# Reading a Nanobody Interface, Mutation by Mutation

The target is a nucleic acid-binding protein from Desulfobulbaceae, and the binder is a nanobody. Every structure and every binding effect here is computed, not measured at the bench, so whether any design really binds is unknown.

Target sequence: MQLLFTCPVRQESFFSEDFQVTDNHGIALDEHGHKYLDARVRLTSPCPLCGEHHAYHAAELSCPFTAQTTPATN

Starting nanobody: QVQLQESGGGLVQPGGSLRLSCAASGDTSFLFAVGWYRQAPGHQRELVAVKGLFRNFYYTESVKGRFTISRDNARKMVYLQMNSLKPEDTAVYYCNAQDPLALLYLADDFQYWGQGTQVTVSS

Residues are numbered sequentially along each chain, not by an antibody scheme.

## The site

The target offers a largely nonpolar surface: Leu3, Leu4, Ile27 and Leu37 on strands, Ala58 and Ala59 on a helix, and a loop from Leu61 to Phe65. Lys35 adds a positive charge. In the starting model, the binder's CDR3 leucines cover much of the nonpolar area, its Gln98 hydrogen-bonds to the backbone of target Cys63, and its Asn56 bonds with Leu4, Thr6 and Ser62. This nanobody is the first template. A design that ranks higher replaces it, with all its mutations.

## Asparagine for Asp27, phenylalanine for Leu101, lysine for Leu106

All three positions lie in the binder's loops. Asp27 (CDR1) only grazes target Lys35, Leu101 (CDR3) rests on Ile27, and Leu106 (CDR3) lies against Met1 and Phe19. The design scores far below the template, which stays. The model finds no reliable placement for the binder, so there are no new contacts to interpret. Lysine's charge probably suits the nonpolar surroundings of position 106 poorly, but the three mutations are not separated.

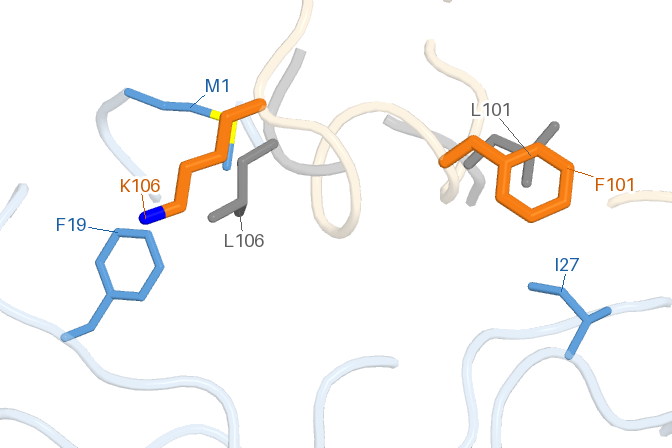
Lysine in place of Leu106 and phenylalanine in place of Leu101, near target Met1, Phe19 and Ile27; old side chains are gray, new ones orange and target residues blue. Here and below, any dashes link polar atoms that lie close in one sampled model; the description keeps to bonds found in a majority of the models.

## Arginine for Phe54, glutamate for Gln98

Phe54 (CDR2) touches target Ala59 and Glu60. Gln98 (CDR3) hydrogen-bonds to the backbone of Cys63 and rests on that residue. With both replaced, predicted binding is greatly reduced and the template is kept. Again the modelled pose is unreliable. Glutamate is close to glutamine in size but swaps a neutral amide for a negative charge, a plausible though unisolated cause.

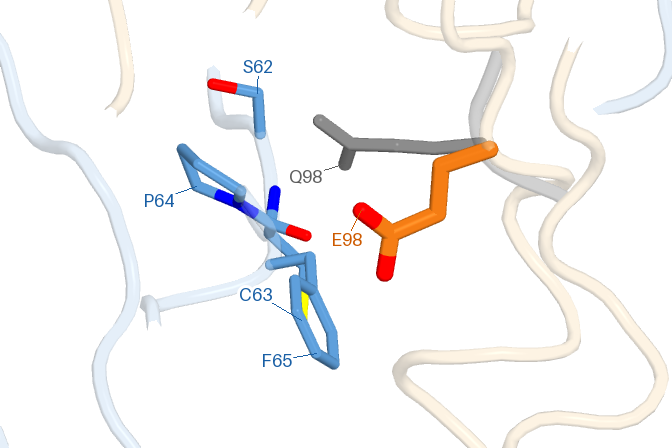
Glutamate in place of Gln98, laid onto the earlier design's pose, with target Ser62, Cys63, Pro64 and Phe65.

## Glutamine for Arg55, leucine for Gln98, leucine for Asp108

Arg55 (CDR2) makes slight contact with target Thr6, Gln98 holds the Cys63 backbone, and Asp108 (CDR3) lies against Phe65. The modelled interface deteriorates severely, and the template does not change. No dependable pose emerges here either. Leucine cannot replace the hydrogen bond made by the Gln98 side chain, which may contribute, but the other two mutations could matter as well.

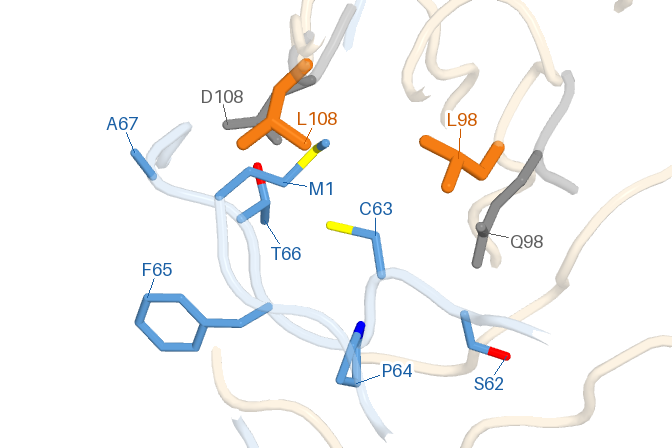
Leucine in place of Asp108 and of Gln98, with target Met1, Ser62, Cys63, Pro64, Phe65, Thr66 and Ala67.

## Histidine for Tyr58, alanine for Pro100

Tyr58 (CDR2) rests on target Leu4 and Phe15, while Pro100 (CDR3) touches Ile27, Lys35 and Tyr36. This design ranks lower than the template and is set aside. His58 now hydrogen-bonds to the backbone of Ser13, but Ala100 has no steady contact. The whole pose shifts, and Val50 loses Leu4 and Pro64. Alanine is probably too small to fill proline's place, though the shift blurs any single cause.

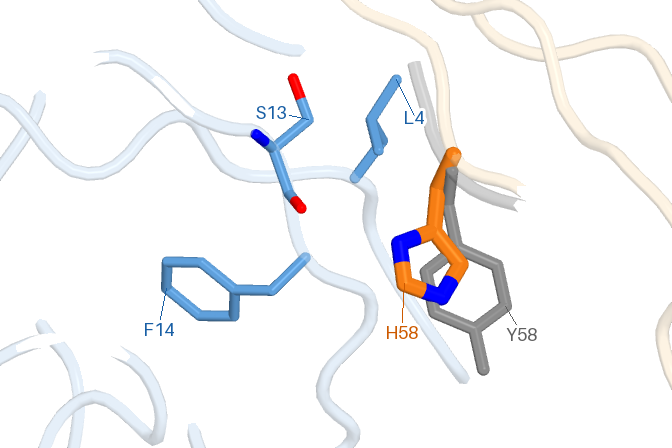
Histidine in place of Tyr58, with the old binder laid onto the new pose, near target Leu4, Ser13 and Phe14.

## Glycine for Asn56, valine for Pro100

Asn56 (CDR2) is a hub: it hydrogen-bonds to Thr6, to Ser62 and to the backbone of Leu4, and rests on Leu4 and Leu61. Pro100 covers Ile27, Lys35 and Tyr36. Predicted binding is reduced, so the template remains. Gly56 only brushes Thr6, whereas Val100 still meets Ile27 and Tyr36 and adds Leu37. Glycine has no side chain with which to rebuild the lost bonds, the likelier reason for the decline.

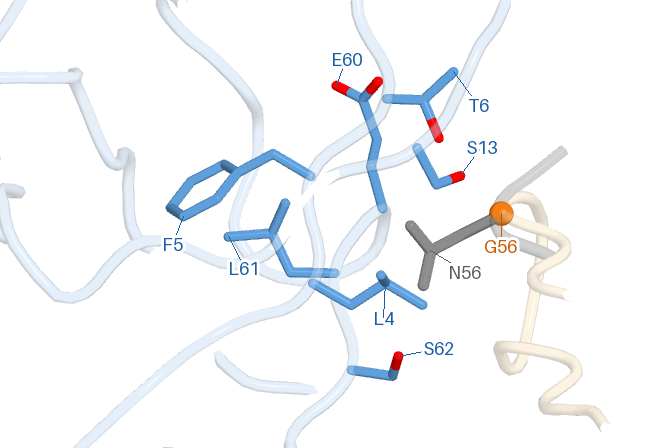
Glycine in place of Asn56, with target Leu4, Phe5, Thr6, Ser13, Glu60, Leu61 and Ser62.

## Serine for Phe32, tyrosine for Val50, tyrosine for Phe57

Phe32 (CDR1) touches target Ala59. Val50 (CDR2) lies against Leu4 and Pro64, and Phe57 (CDR2) hydrogen-bonds to Ser13 through its own backbone. The design scores below the template and is not adopted. Ser32 loses its contact, Tyr50 trades Leu4 for Ser62, and Tyr57 keeps its backbone bond. These changes do not point clearly to one cause.

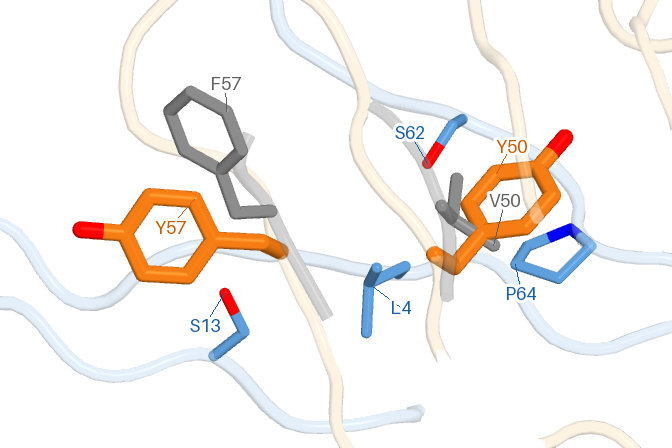
Tyrosine in place of Val50 and of Phe57, with target Leu4, Ser13, Ser62 and Pro64.

## Alanine for Ser29, isoleucine for Leu31, tyrosine for Gln111

Ser29 (CDR1) shares a backbone-to-backbone hydrogen bond with target Lys35 and rests on it. Leu31 (CDR1) grazes His34. Gln111 (CDR3) hydrogen-bonds to the backbone of Cys63 and touches Phe65. The modelled interface improves, and all three mutations enter the new template. Ala29 keeps the backbone bond, Ile31 makes no steady contact, and Tyr111 retains both of its predecessor's interactions. An aromatic ring beside Phe65 is a reasonable explanation, but not an isolated one.

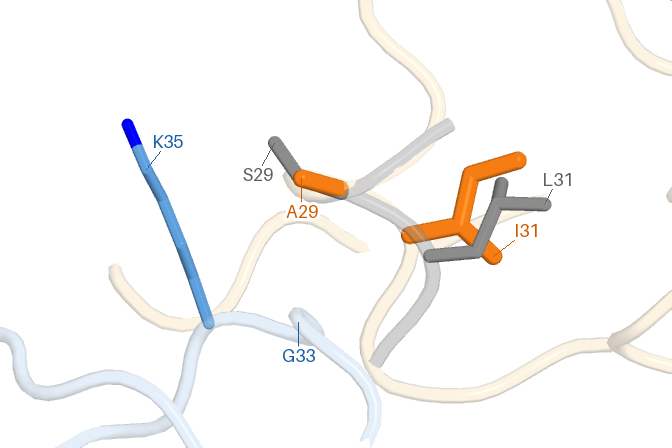
Alanine in place of Ser29 and isoleucine in place of Leu31, with target Gly33 and Lys35.

## Tryptophan for Phe30, arginine for Phe54, histidine for Tyr58

In this template, Phe30 (CDR1) rests on target Lys35, Phe54 on Ala59, and Tyr58 on Leu4 and Phe15. The design ranks higher, and its three mutations are carried forward. Trp30 reaches Ile27 as well as Lys35, probably helped by its larger aromatic surface. Arg54 has no steady contact, while His58 keeps both of tyrosine's. Neighbouring Arg55 also gains a backbone hydrogen bond to Ser13 and contact with Gln11. Histidine at 58 is therefore acceptable in this setting, although it also appeared in the weaker design with Ala100.

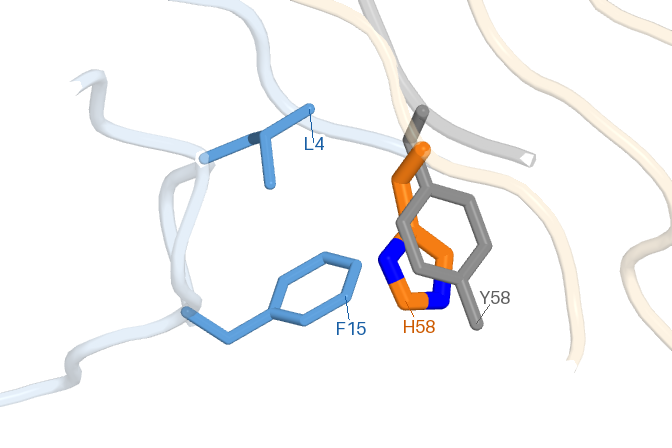
Histidine in place of Tyr58, with target Leu4 and Phe15.

## Methionine for Trp30, serine for Pro100, isoleucine for Leu104

Trp30 covers target Ile27 and Lys35, Pro100 covers Ile27, Lys35 and Tyr36, and Leu104 (CDR3) touches Val21 and Leu37. Predicted binding is greatly reduced; the template holds. Met30 keeps both contacts, but Ser100 only skims Ile27 and Leu37, and Ile104 loses Val21. The backbone bond between Ala29 and Lys35 also disappears. Small, polar serine is probably a poor substitute for proline here, though its share of the loss is unknown.

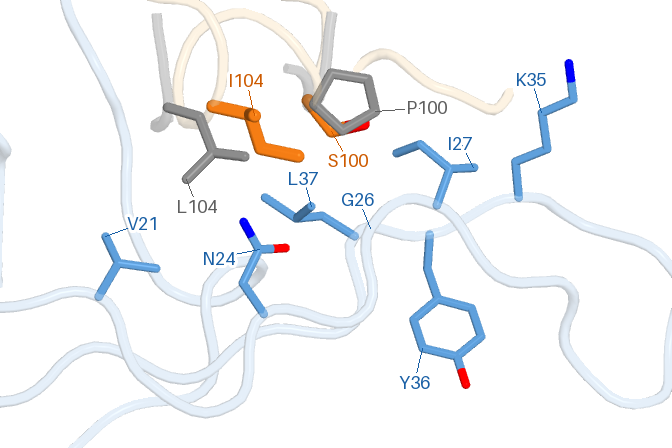
Isoleucine in place of Leu104 and serine in place of Pro100, with target Val21, Asn24, Gly26, Ile27, Lys35, Tyr36 and Leu37.

## Methionine for Phe32, glutamine for Leu101, alanine for Tyr111

Phe32 now lies against target Ala59 and Leu61, Leu101 against Ile27, and Tyr111 against Pro64 and Phe65 while bonding to the Cys63 backbone. The result falls far below the template, which is retained. Met32 and Gln101 make only slight contacts, and Ala111 makes none. Losing tyrosine's ring and hydroxyl together is a likely contributor, but Arg55 also loses its contacts with Thr6, Gln11 and Ser13.

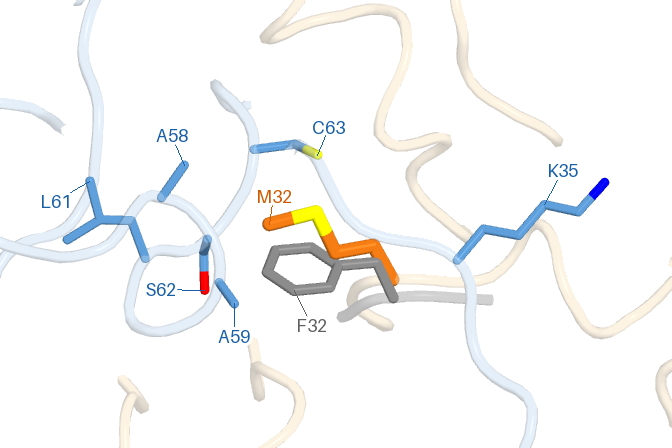
Methionine in place of Phe32, with target Lys35, Ala58, Ala59, Leu61, Ser62 and Cys63.

## Tyrosine for Phe57, isoleucine for Pro100, proline for Leu103

Phe57 offers its backbone bond to target Ser13, and Pro100 covers Ile27, Lys35 and Tyr36. Leu103 (CDR3) spans Leu3, Leu37, Ala58, Leu61 and Ser62. The modelled interface is much worse, and nothing is carried over. Tyr57 and Ile100 reproduce the old contacts, but Pro103 touches only Cys63. That makes the loss of leucine's broad nonpolar contact the leading suspect.

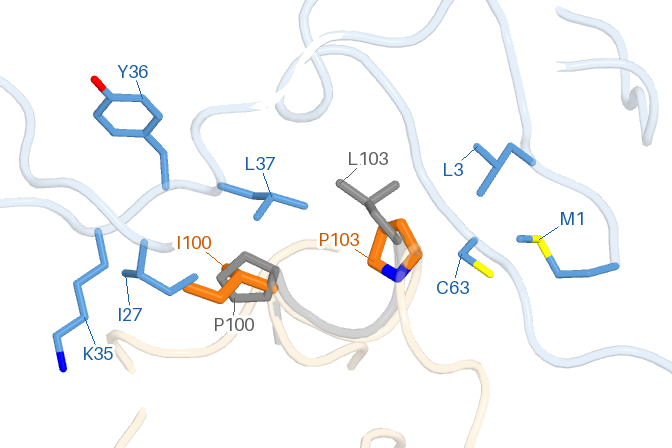
Proline in place of Leu103 and isoleucine in place of Pro100, with target Met1, Leu3, Ile27, Lys35, Tyr36, Leu37 and Cys63.

## Tyrosine for Phe57, phenylalanine for Gln98

Phe57 has its backbone bond to target Ser13, and Gln98 its side-chain bond to the Cys63 backbone. This pair ranks far lower, leaving the template in place. Tyr57 again preserves the Ser13 bond. Phe98 still touches Cys63 but makes no hydrogen bond, presumably because its side chain has no polar group.

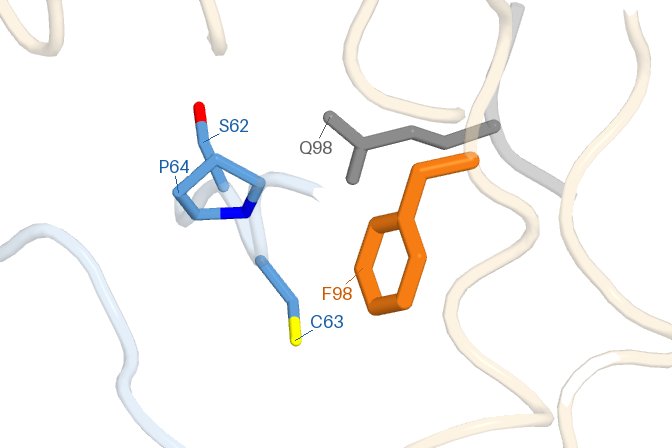
Phenylalanine in place of Gln98, with target Ser62, Cys63 and Pro64.

## Tyrosine for Phe32, leucine for Ala102, tryptophan for Leu103

Phe32 rests on target Ala59 and Leu61, Ala102 (CDR3) grazes Met1 and Cys63, and Leu103 has its five-residue footprint. Predicted binding drops sharply, and the template survives. Tyr32 keeps only Ala59, Leu102 finds no steady partner, and Trp103 loses Leu61 and Ser62. Added bulk may fit poorly here, but the contacts cannot say at which position.

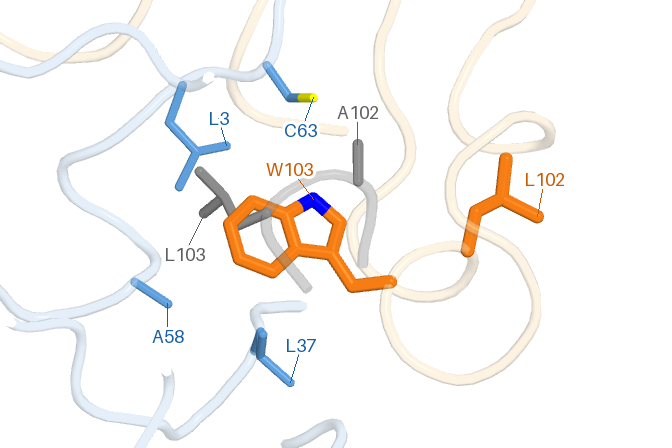
Tryptophan in place of Leu103 and leucine in place of Ala102, with the old binder laid onto the new pose, near target Leu3, Leu37, Ala58 and Cys63.

## Valine for Ala33, isoleucine for Val50

Ala33 (CDR1) skims target Ser62, and Val50 touches Pro64. Both replacements are slightly larger. The design scores below the template and is dropped. Val33 and Ile50 each gain contact with Ser62, yet Trp30 loses Ile27, and Phe32 loses Ala59 and Leu61. The extra bulk may have cost more at its neighbours than it gained locally.

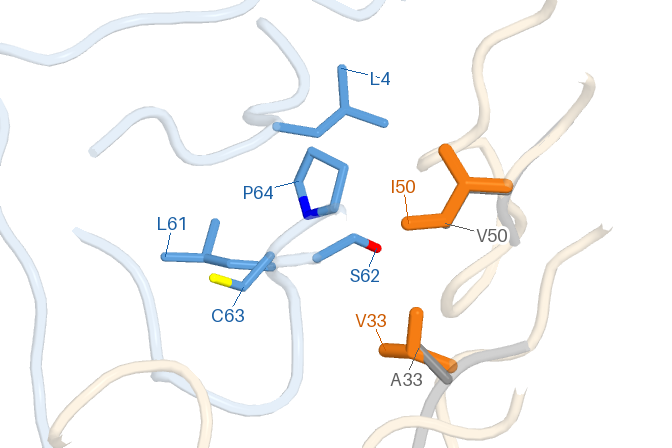
Isoleucine in place of Val50 and valine in place of Ala33, with target Leu4, Leu61, Ser62, Cys63 and Pro64.

## Isoleucine for Ala29, tyrosine for Leu106

Ala29 shares the backbone bond with target Lys35, while Leu106 has no steady contact in this template. The modelled interface deteriorates, so neither mutation is kept. Tyr106 gains Met1, Cys63 and hydrogen bonds to Thr66, but Ile29 gives up the Lys35 bond for contact with His34. That loss may outweigh the gains; contacts alone do not settle it.

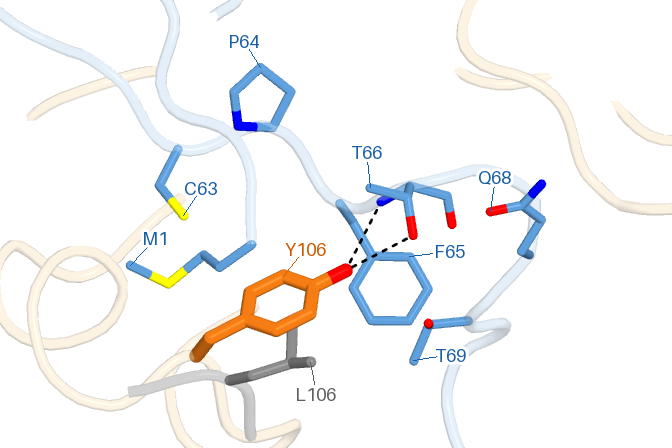
Tyrosine in place of Leu106, with target Met1, Cys63, Pro64, Phe65, Thr66, Gln68 and Thr69.

## Arginine for Val50, lysine for Arg55, phenylalanine for Tyr111

Val50 rests on target Pro64. Arg55 bonds to Gln11 and, through its backbone, to Thr6 and Ser13. Tyr111 bonds to the Cys63 backbone and lies against Pro64 and Phe65. The design ranks far below the template, which continues unchanged. Arg50 gains a bond to the Cys63 backbone, but Lys55 only skims Thr6. Phe111 keeps a ring near Phe65 but, without a hydroxyl, loses its hydrogen bond, one plausible factor among three.

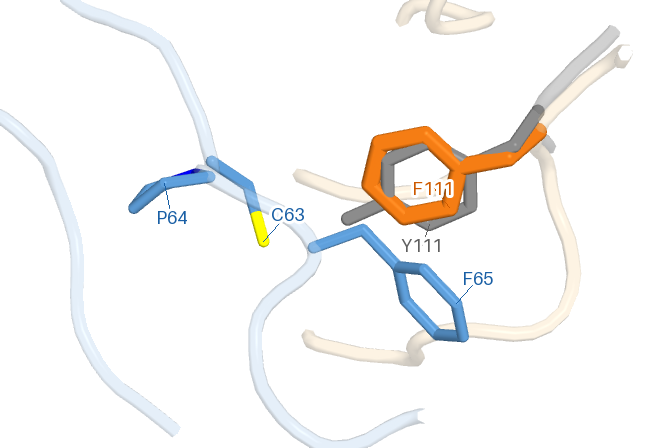
Phenylalanine in place of Tyr111, with target Cys63, Pro64 and Phe65.

## Serine for Ala29, isoleucine for Phe32

Ala29 holds the Lys35 backbone, and Phe32 rests on target Ala59 and Leu61. Serine restores the starting residue at 29. Predicted binding is improved, and both mutations join the template. Ser29 keeps the backbone bond, adds another hydrogen bond to Lys35 and touches His34. Ile32 only grazes Lys35, while Asp27 now forms a salt bridge with it. Polar and negatively charged groups around a lysine are a sensible explanation, although isoleucine's contribution is unclear.

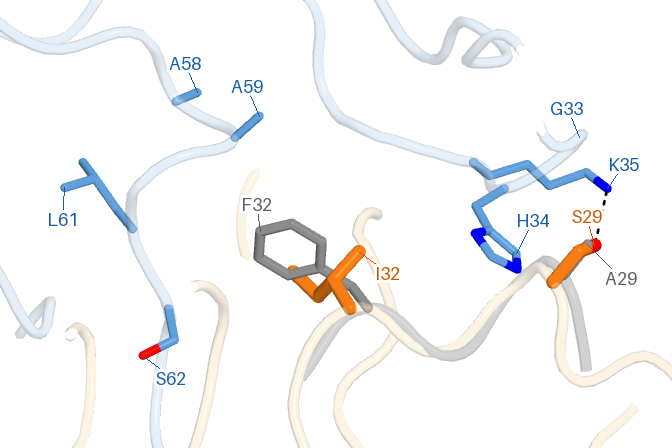
Serine in place of Ala29 and isoleucine in place of Phe32, with target Gly33, His34, Lys35, Ala58, Ala59, Leu61 and Ser62.

## The best design

The last template is the best overall, and it ranks far above the starting nanobody. It differs by Trp30, Ile31, Ile32, Arg54, His58 and Tyr111.

Final nanobody: QVQLQESGGGLVQPGGSLRLSCAASGDTSWIIAVGWYRQAPGHQRELVAVKGLRRNFHYTESVKGRFTISRDNARKMVYLQMNSLKPEDTAVYYCNAQDPLALLYLADDFYYWGQGTQVTVSS

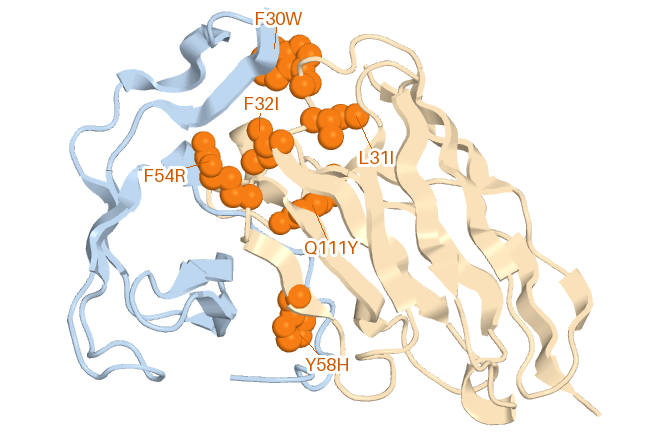
The whole final complex, with the target pale blue, the binder pale orange and side chains that differ from the start shown as orange spheres.

## What this target wants from a binder

The predictions favor a nonpolar CDR3 flanked by a few exact hydrogen bonds. Leucine is the best residue tried at 101, 103 and 104, facing target Ile27, Leu3 and Leu37, and at 106, near Met1 and Phe19. Proline at 100 outlasts alanine, valine, serine and isoleucine, though always in mixed designs.

Around Cys63, position 98 favors glutamine's neutral amide: glutamate, leucine and phenylalanine all appear in much weaker designs. Position 111 favors tyrosine, which combines a ring with a hydrogen-bonding group; alanine and phenylalanine each lack at least one of these. In CDR2, Asn56 and Arg55 merit protection, and Val50 is best left at its modest size.

Near Lys35, the predictions favor Asp27, Ser29 and an aromatic Trp30. Position 32 is harder to read, since isoleucine does well with few contacts. Position 57 keeps its backbone bond with either phenylalanine or tyrosine, and 58 accepts histidine in the best design.

The main things to avoid are charge in the nonpolar patch, lost hydrogen bonds at Cys63, and added bulk where the fit is already close. Most mutations were tested in company, so these are leads to test singly, not settled rules.